The nanobody covered a surface of a cupin type-2 domain-containing protein formed by proline-rich loops near the N terminus, adjoining strands, and a stretch of loop and strand near the C terminus. All structures and binding outcomes were estimated by computation, and none was measured.

Target sequence: MDIIKNGAKPTAEGPADYFTGSVAINAPFQASEPARVGGATVSFQPAARTAWHTHPLGQTLIVTEGEGLVQEWGKEAQVISKGDIIWIRPGVKHWHGASSTCAMTHIAIAESLEGKAVDWLEHVSDEQYPQ

Starting nanobody sequence: QVQLQESGGGLVQAGGSLRLSCAASGSTSSIIIYGWYRQAPGKLRELVAAINRRGITVYADSVKGRFTISRDNAKNTVYLQMNSLKAEDTAVYYCNAFTLTRSGFQDYWGQGTQVTVSS

Modelled complex:
Amino acid sequence: MDIIKNGAKPTAEGPADYFTGSVAINAPFQASEPARVGGATVSFQPAARTAWHTHPLGQTLIVTEGEGLVQEWGKEAQVISKGDIIWIRPGVKHWHGASSTCAMTHIAIAESLEGKAVDWLEHVSDEQYPQ
Amino acid sequence: QVQLQESGGGLVQAGGSLRLSCAASGSTSSIIIYGWYRQAPGKLRELVAAINRRGITVYADSVKGRFTISRDNAKNTVYLQMNSLKAEDTAVYYCNAFTLTRSGFQDYWGQGTQVTVSS
Repeated sequence: MDIIKNGAKPTAEGPADYFTGSVAINAPFQASEPARVGGATVSFQPAARTAWHTHPLGQTLIVTEGEGLVQEWGKEAQVISKGDIIWIRPGVKHWHGASSTCAMTHIAIAESLEGKAVDWLEHVSDEQYPQ
Repeated sequence: QVQLQESGGGLVQAGGSLRLSCAASGSTSSIIIYGWYRQAPGKLRELVAAINRRGITVYADSVKGRFTISRDNAKNTVYLQMNSLKAEDTAVYYCNAFTLTRSGFQDYWGQGTQVTVSS
């Protein structure tokens, strides 16, 4: 049994290759084989967000604080808030992040398929980002 | 795609000092957190110290004031300076790197280095 205590790991900055704006990554974890689940707690400052991306085995988001957005490619963005659980099906191109006015924190959980949990695509431009 | 190699372990008398090194190779630009962990026989592996890319550190309470984690970005190396060593510090010490890549989060571990503190 492994316990990651709150505050036991330092906050990591979300790399600019995969995020726009100020993003903090906390409590990252990766299961040992034969399990393939991993995740982290991710905090977004207002207007901060992921790049467009897909997950080969899907992604679960659990919003723990604030107000955010999630959007599938070609569909309208949806508001998400504390307590919401979001399931993104395998292969669905999407992004998520904070709203323009409110920070957001979520837990992200995904499984790896053949060593890959995510396929990062292009950044979400300011024109694509809803106000 | 990250390899970690620890060095600097050994036998030391109580009150003495050791400096552990962990050389990282491979996709080192993807590393977001380095950590030092230790495991004594019959105990759970515990975090000793960690450092992020901005140099922010955390320490276990049992080592605060005695141990210092640091990094040399040019050499892709993280260090653990261990001062005022106690018998209770006897353990295998492991280097850890947590990465975020195009494939997601991944953990990498070194094979460990033995530290033995004698009376």

Residues were numbered sequentially along each chain, without an antibody scheme. CDR1 and CDR2 lay mainly over target residues 9 to 13, while CDR3 reached target Y18, P28 and residues 116 to 120. Each round was compared with the parent, the best design so far. Below, replaced residues belong to the binder and their contact partners to the target.

The first round paired R102->H with G104->D in CDR3. R102 had lain against Y18 and W120 and hydrogen-bonded to both, while G104 grazed V118. Predicted binding was greatly reduced. No reliable pose emerged, so the cause was uncertain, although glycine may permit a loop shape that aspartate cannot adopt.

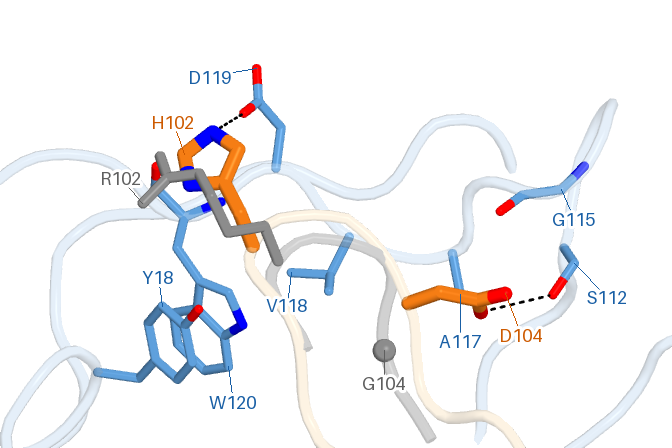
R102->H and G104->D near target Y18, V118 and W120, with old side chains gray, new ones orange and target residues blue. The close-ups each come from a single predicted structure, whose polar contacts are dashed; a bond that most other predictions lack is treated as absent in the text.

Round 2 combined R54->A, at the CDR2 salt bridge to E13, with F98->M, whose CDR3 ring had rested on P28 and F29. The calculation disfavored the pair. A54 had no persistent partner, M98 kept only P28, and binder F105 lost G39. The missing charge pair plausibly contributed.

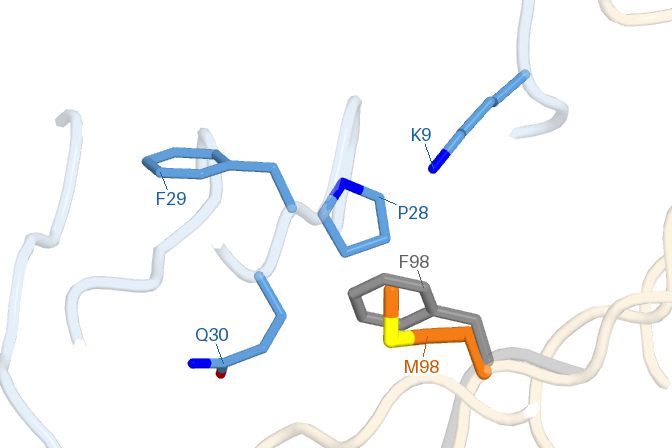
F98->M beside target P28 and F29.

In round 3, I33->R altered a CDR1 residue touching P10, A12 and P28, and G104->T altered the glycine near V118. The result was far inferior by the score, with no dependable pose. A charge on that nonpolar patch, or a branched residue in place of glycine, could have been responsible.

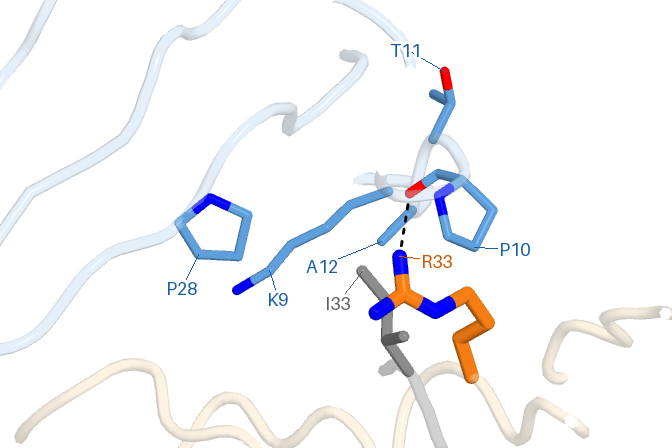
I33->R among target P10, A12 and P28.

Round 4 tried R102->V, at the contact with Y18 and W120, and S103->N, where serine touched K116 and paired its backbone with A117. Predicted binding was essentially unchanged, and the starting design remained the parent. V102 kept Y18 but lost W120, N103 preserved the serine's contacts, and binder L44 reached M1. The surviving hydrogen bonds used the binder's main chain, which may explain the tolerance.

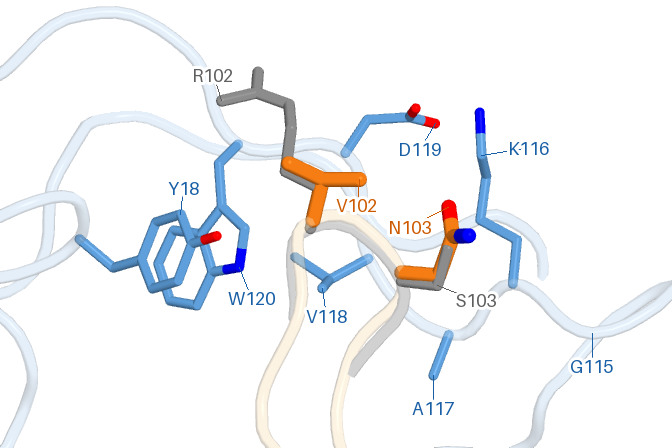
R102->V and S103->N near target Y18, K116, A117 and W120.

Round 5 introduced I32->L at the CDR1 contact with A12, R54->K at the bridge to E13, and F105->L, where the ring had covered I25, P28, G39 and A40. Predicted binding was improved, and all three were carried forward. L32 retained A12, and K54 both bridged to E13 and lay along it. Binder Y37 gained a hydrogen bond to K9, and binder L44 met M1. L105 only brushed the target, so the gain could not be assigned to any one replacement.

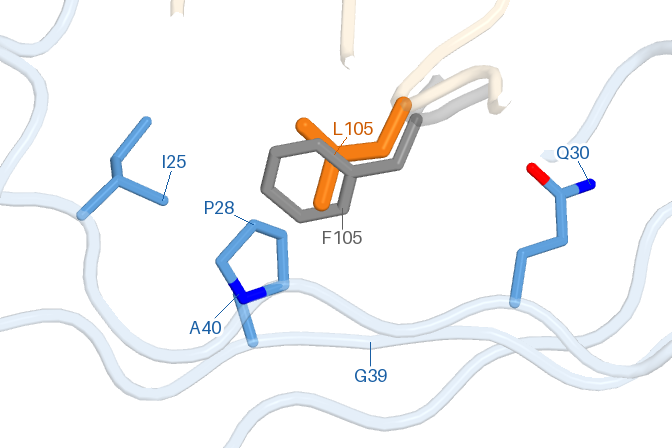
F105->L facing target I25, P28, G39 and A40.

I56->T, V58->T and L105->F followed in round 6. In CDR2, I56 had skimmed P10 and V58 had rested on K9 and P10, while L105 lay loosely near P28, Q30, G39 and A40. The calculation showed no real preference, and the parent was retained. T56 remained peripheral, T58 hydrogen-bonded to the A8 backbone, and F105 regained I25, G39 and A40. Evidently, added contacts did not guarantee a predicted gain.

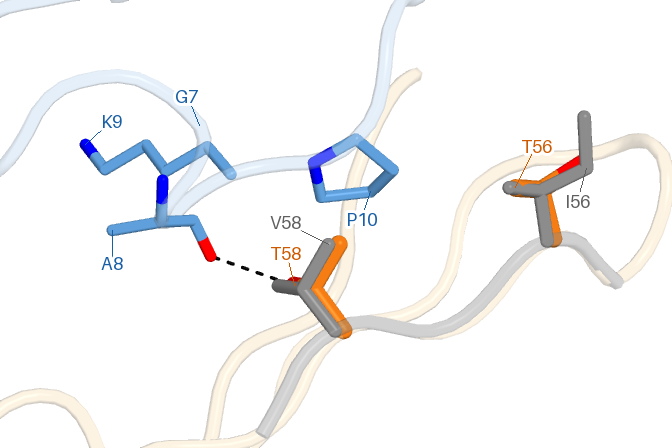
V58->T and I56->T beside target A8, K9 and P10.

Round 7 brought together A50->K over P10, L100->V against P15 and Y18, and G104->I beside V118. This set was computed to be highly unfavorable and gave no trustworthy pose. Crowding at P10, a shorter reach toward Y18 and strain in CDR3 were all possible causes.

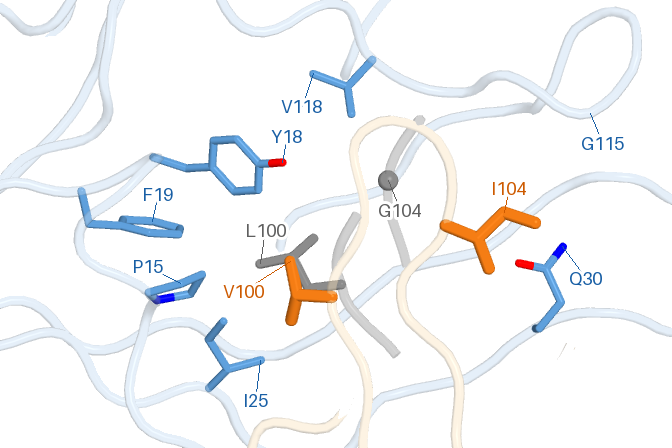
L100->V and G104->I near target P15, Y18 and V118.

Round 8 comprised L32->Y at A12, I56->F at the edge of P10, and L100->P at P15 and Y18. Predicted binding was sharply reduced. Y32 spread across A12, E13 and P15, but F56 found no lasting partner, P100 lost Y18, and the binder's Y37 bond to K9 disappeared. Proline probably both shortened the hydrophobic contact and constrained the loop.

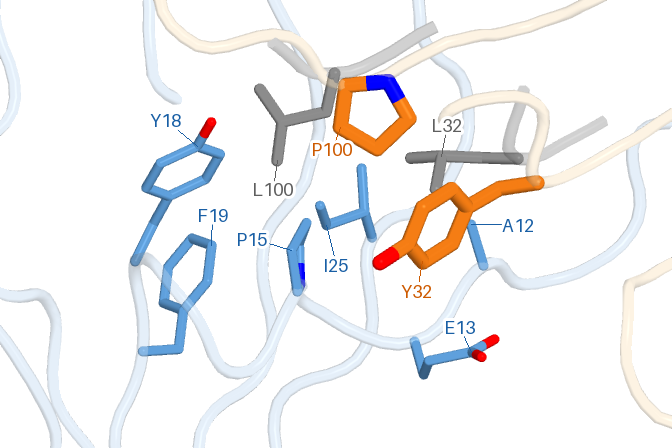
L32->Y and L100->P near target A12, E13, P15 and Y18.

In round 9 the replacements were I33->V, over P10, A12 and P28; I56->K, next to P10; and R102->Y, at Y18 and W120. The variant was inferior by the score. The shorter V33 lost P28, and K56 made no stable contact. Y102 left Y18 to lie on D119 and W120, pairing its backbone with A117 and V118, which suggested that CDR3 had shifted along the target.

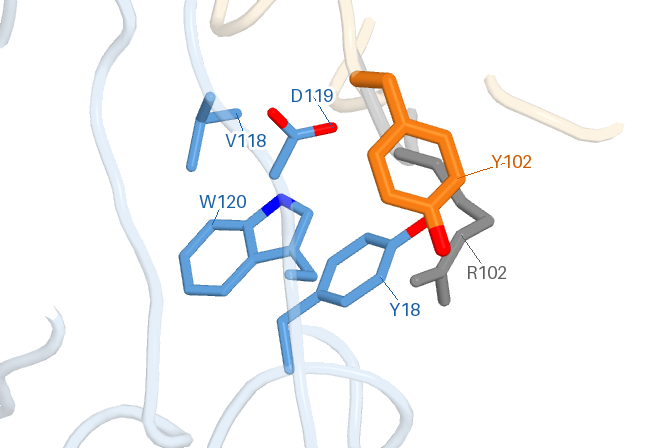
R102->Y near target Y18, V118, D119 and W120.

Round 10 made V58->E over K9 and P10, F98->L over P28 and F29, and Q106->F, where glutamine had lightly met Q30 and G115. The calculation favored this combination, which became the parent. E58 kept P10, L98 kept P28, and F106 settled against Q30. Binder L32, L47 and L105 gained P15, P10 and I25, respectively, although contacts with M1, A8 and K9 were lost. A closer nonpolar fit across the interface was a plausible explanation.

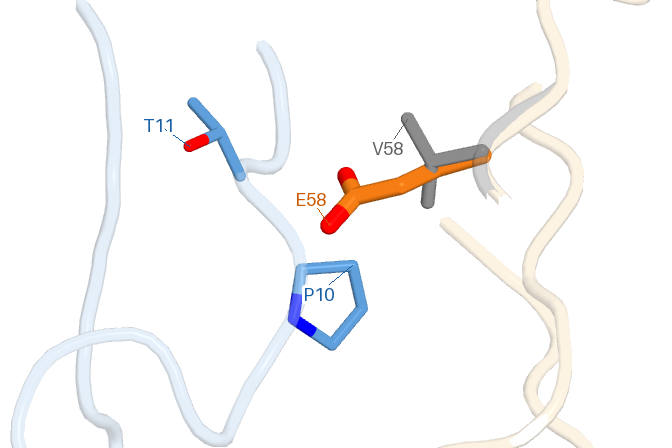
V58->E beside target P10 and T11, with the old binder laid onto the new pose.

Round 11 tested L100->F, R102->L and S103->Y. In this parent, L100 touched P15, Y18 and F19; R102 engaged Y18 and W120 and formed a salt bridge with D119; and S103 touched K116 and paired with the A117 and V118 backbone. Predicted binding was reduced. F100 additionally reached I25 and W120, and Y103 kept the pairing, but L102 lost the bridge, and neither it nor binder T101 retained a hydrogen bond to W120. The larger ring may have displaced the loop.

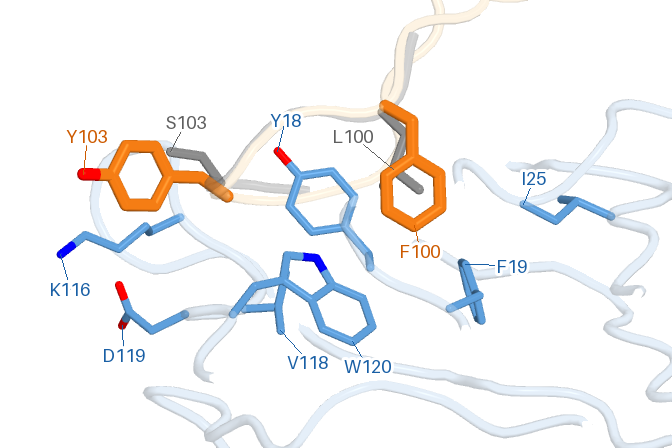
L100->F and S103->Y near target Y18, F19, K116 and W120.

L32->V, at A12 and P15, was joined in round 12 by L98->R, at P28. The pair was strongly disfavored by the calculation, and no pose could be assigned with confidence. Arginine would put a charge against a proline ring near the target's positive K9, while valine might fall short of P15.

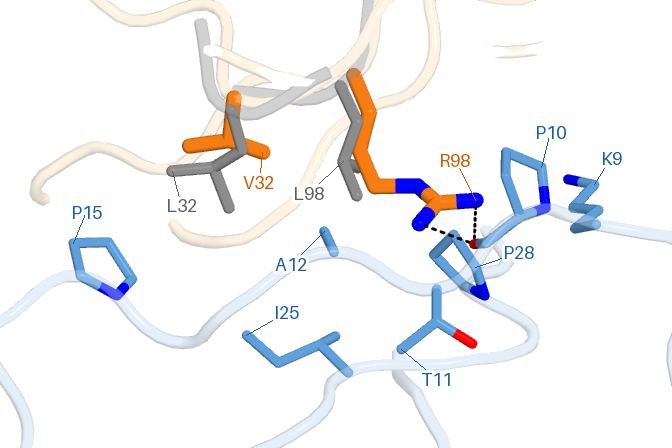
L98->R and L32->V near target K9, A12, P15 and P28.

Round 13 changed consecutive residues, with G104->F near V118, L105->V on I25 and F106->I on Q30. The design was markedly inferior by the score. V105 and I106 held those partners, but F104 lay against G39 and A108, and binder R102 abandoned Y18 and its W120 bond for residues 116 to 118. Accommodating a ring in place of glycine had apparently pushed CDR3 out of register.

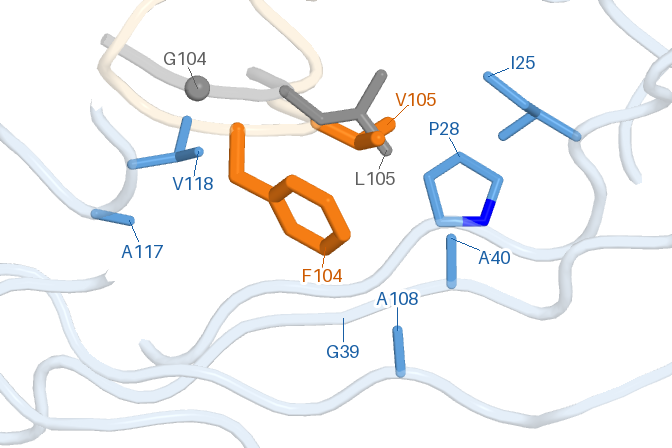
L105->V and G104->F near target I25, P28, G39 and A108.

Round 14 combined L32->K at A12 and P15, K54->N at the E13 bridge, and R102->L at Y18, D119 and W120. These were computed to be very unfavorable, leaving no credible pose. Charging a nonpolar contact while removing the partners of E13 and D119 offered a likely, though unresolved, explanation.

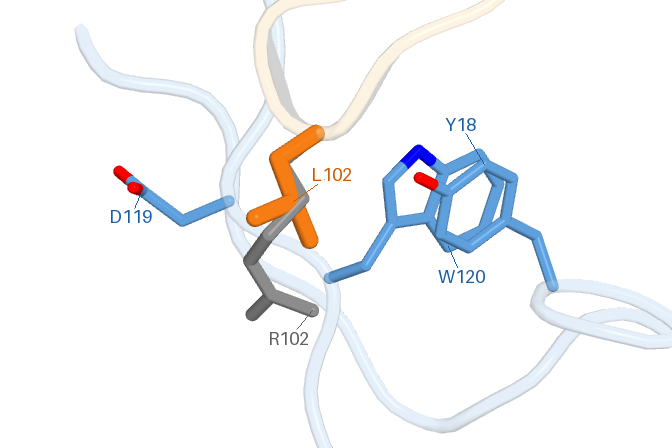
R102->L beside target Y18, D119 and W120.

In round 15, R102->F, S103->Y and G104->F altered the segment running past Y18, W120 and residues 116 to 118. Predicted binding was heavily reduced. F102 took over the backbone pairing with A117 and V118, Y103 moved to G115, F104 met G39, and binder T101 lost its bond to W120. The slippage resembled round 13, which shared G104->F.

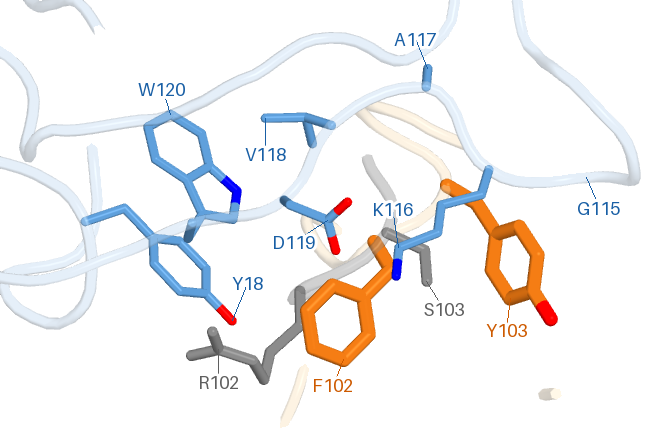
R102->F and S103->Y near target Y18, G115, A117, V118 and W120.

Round 16 applied A50->K at P10, L98->N at P28, and S103->A at K116, A117 and V118. The outcome was far inferior by the score. Each new residue kept its predecessor's contacts, but binder I33 and L47 lost P10 and binder L32 lost P15. Lysine may have crowded its neighbors off P10, and polar asparagine was probably a poor match for P28.

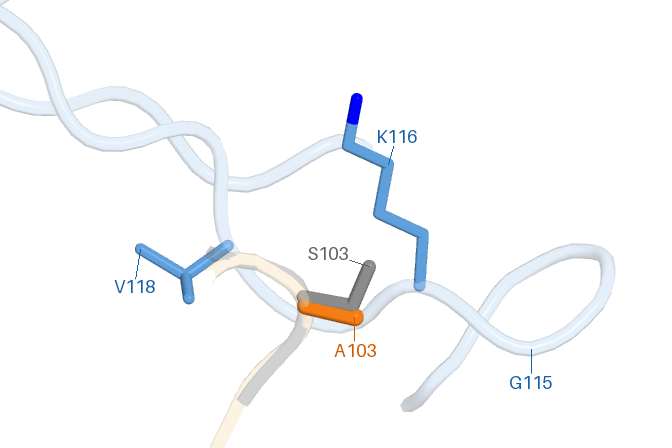
S103->A beside target K116 and V118.

Round 17 paired K54->R with D107->E in CDR3, where the old residues formed salt bridges with E13 and K9, respectively. Predicted binding was improved, and this design became the parent. Both bridges persisted, while binder F106 loosened from Q30. The longer side chains may have given better geometry, but the contacts alone did not explain the gain.

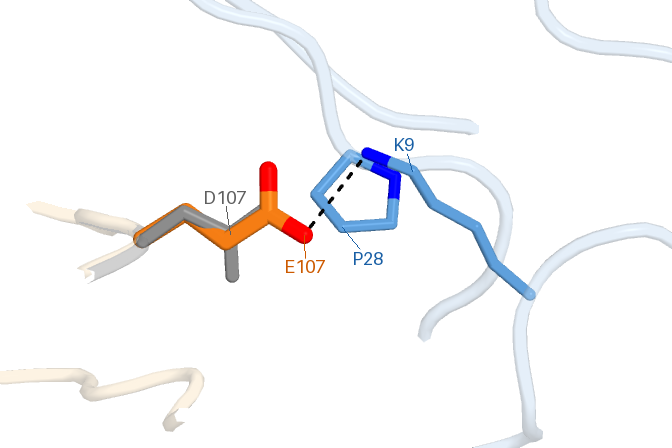
D107->E near target K9 and P28.

Round 18 involved L98->M at P28, F106->L, whose ring had grazed Q30, S112 and G115, and E107->I at the K9 bridge. The calculation disfavored them. M98 added I25, L106 stayed marginal, and I107 touched P28 and F29 with a backbone hydrogen bond to Q30. However, the bridge was gone, binder S103 lost its bond to V118, and binder L105 left I25. The new nonpolar contacts apparently did not compensate.

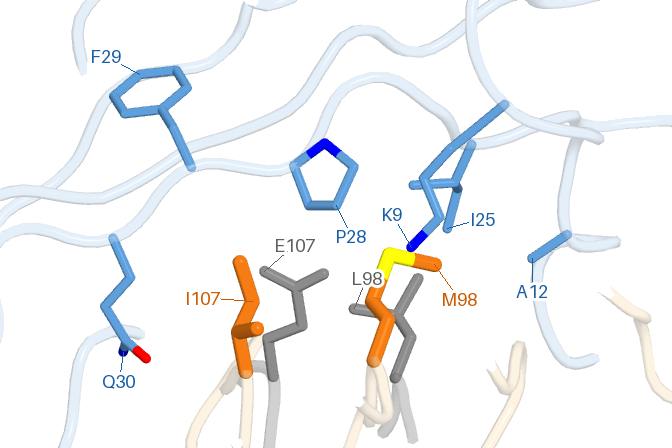
E107->I and L98->M near target K9, I25, P28 and Q30.

The round 17 design was the best overall, with a confidently modelled interface and predicted binding greatly improved over the start. It carried I32->L, V58->E, F98->L, F105->L, Q106->F and D107->E, with R54 restored.

Final nanobody sequence: QVQLQESGGGLVQAGGSLRLSCAASGSTSSILIYGWYRQAPGKLRELVAAINRRGITEYADSVKGRFTISRDNAKNTVYLQMNSLKAEDTAVYYCNALTLTRSGLFEYWGQGTQVTVSS

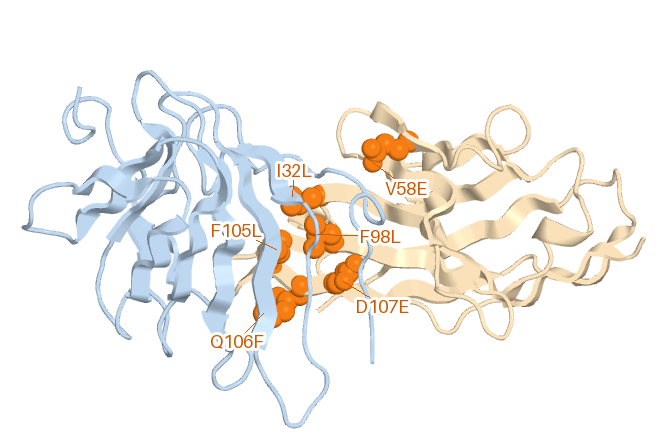
The final complex, with the target pale blue, the binder pale orange and side chains differing from the start as orange spheres.

Because replacements always came in groups, individual preferences remained inferences. The predictions favored moderately sized nonpolar side chains over the target's prolines and their neighbors: binder L32 on A12 and P15, I33, L47 and a small A50 around P10, L98 on P28, L100 on P15, Y18 and F19, and L105 on I25. They also favored arginine or lysine at binder position 54 opposite E13, and an acid at 107 opposite K9. Binder E58 lay on P10 and bonded to the T11 backbone. Binder residues 101 to 103 anchored CDR3 largely through main-chain hydrogen bonds to Y18, A117, V118 and W120, and tolerated valine at 102 together with asparagine at 103.

Every design that replaced binder G104 was strongly disfavored, as were those with a positive charge at 32, 33, 50 or 98. The predictions also argued against aromatic rings at 102, departures from leucine at 100, and giving up the salt bridge to E13 or K9, and extra contacts did not offset a displaced CDR3.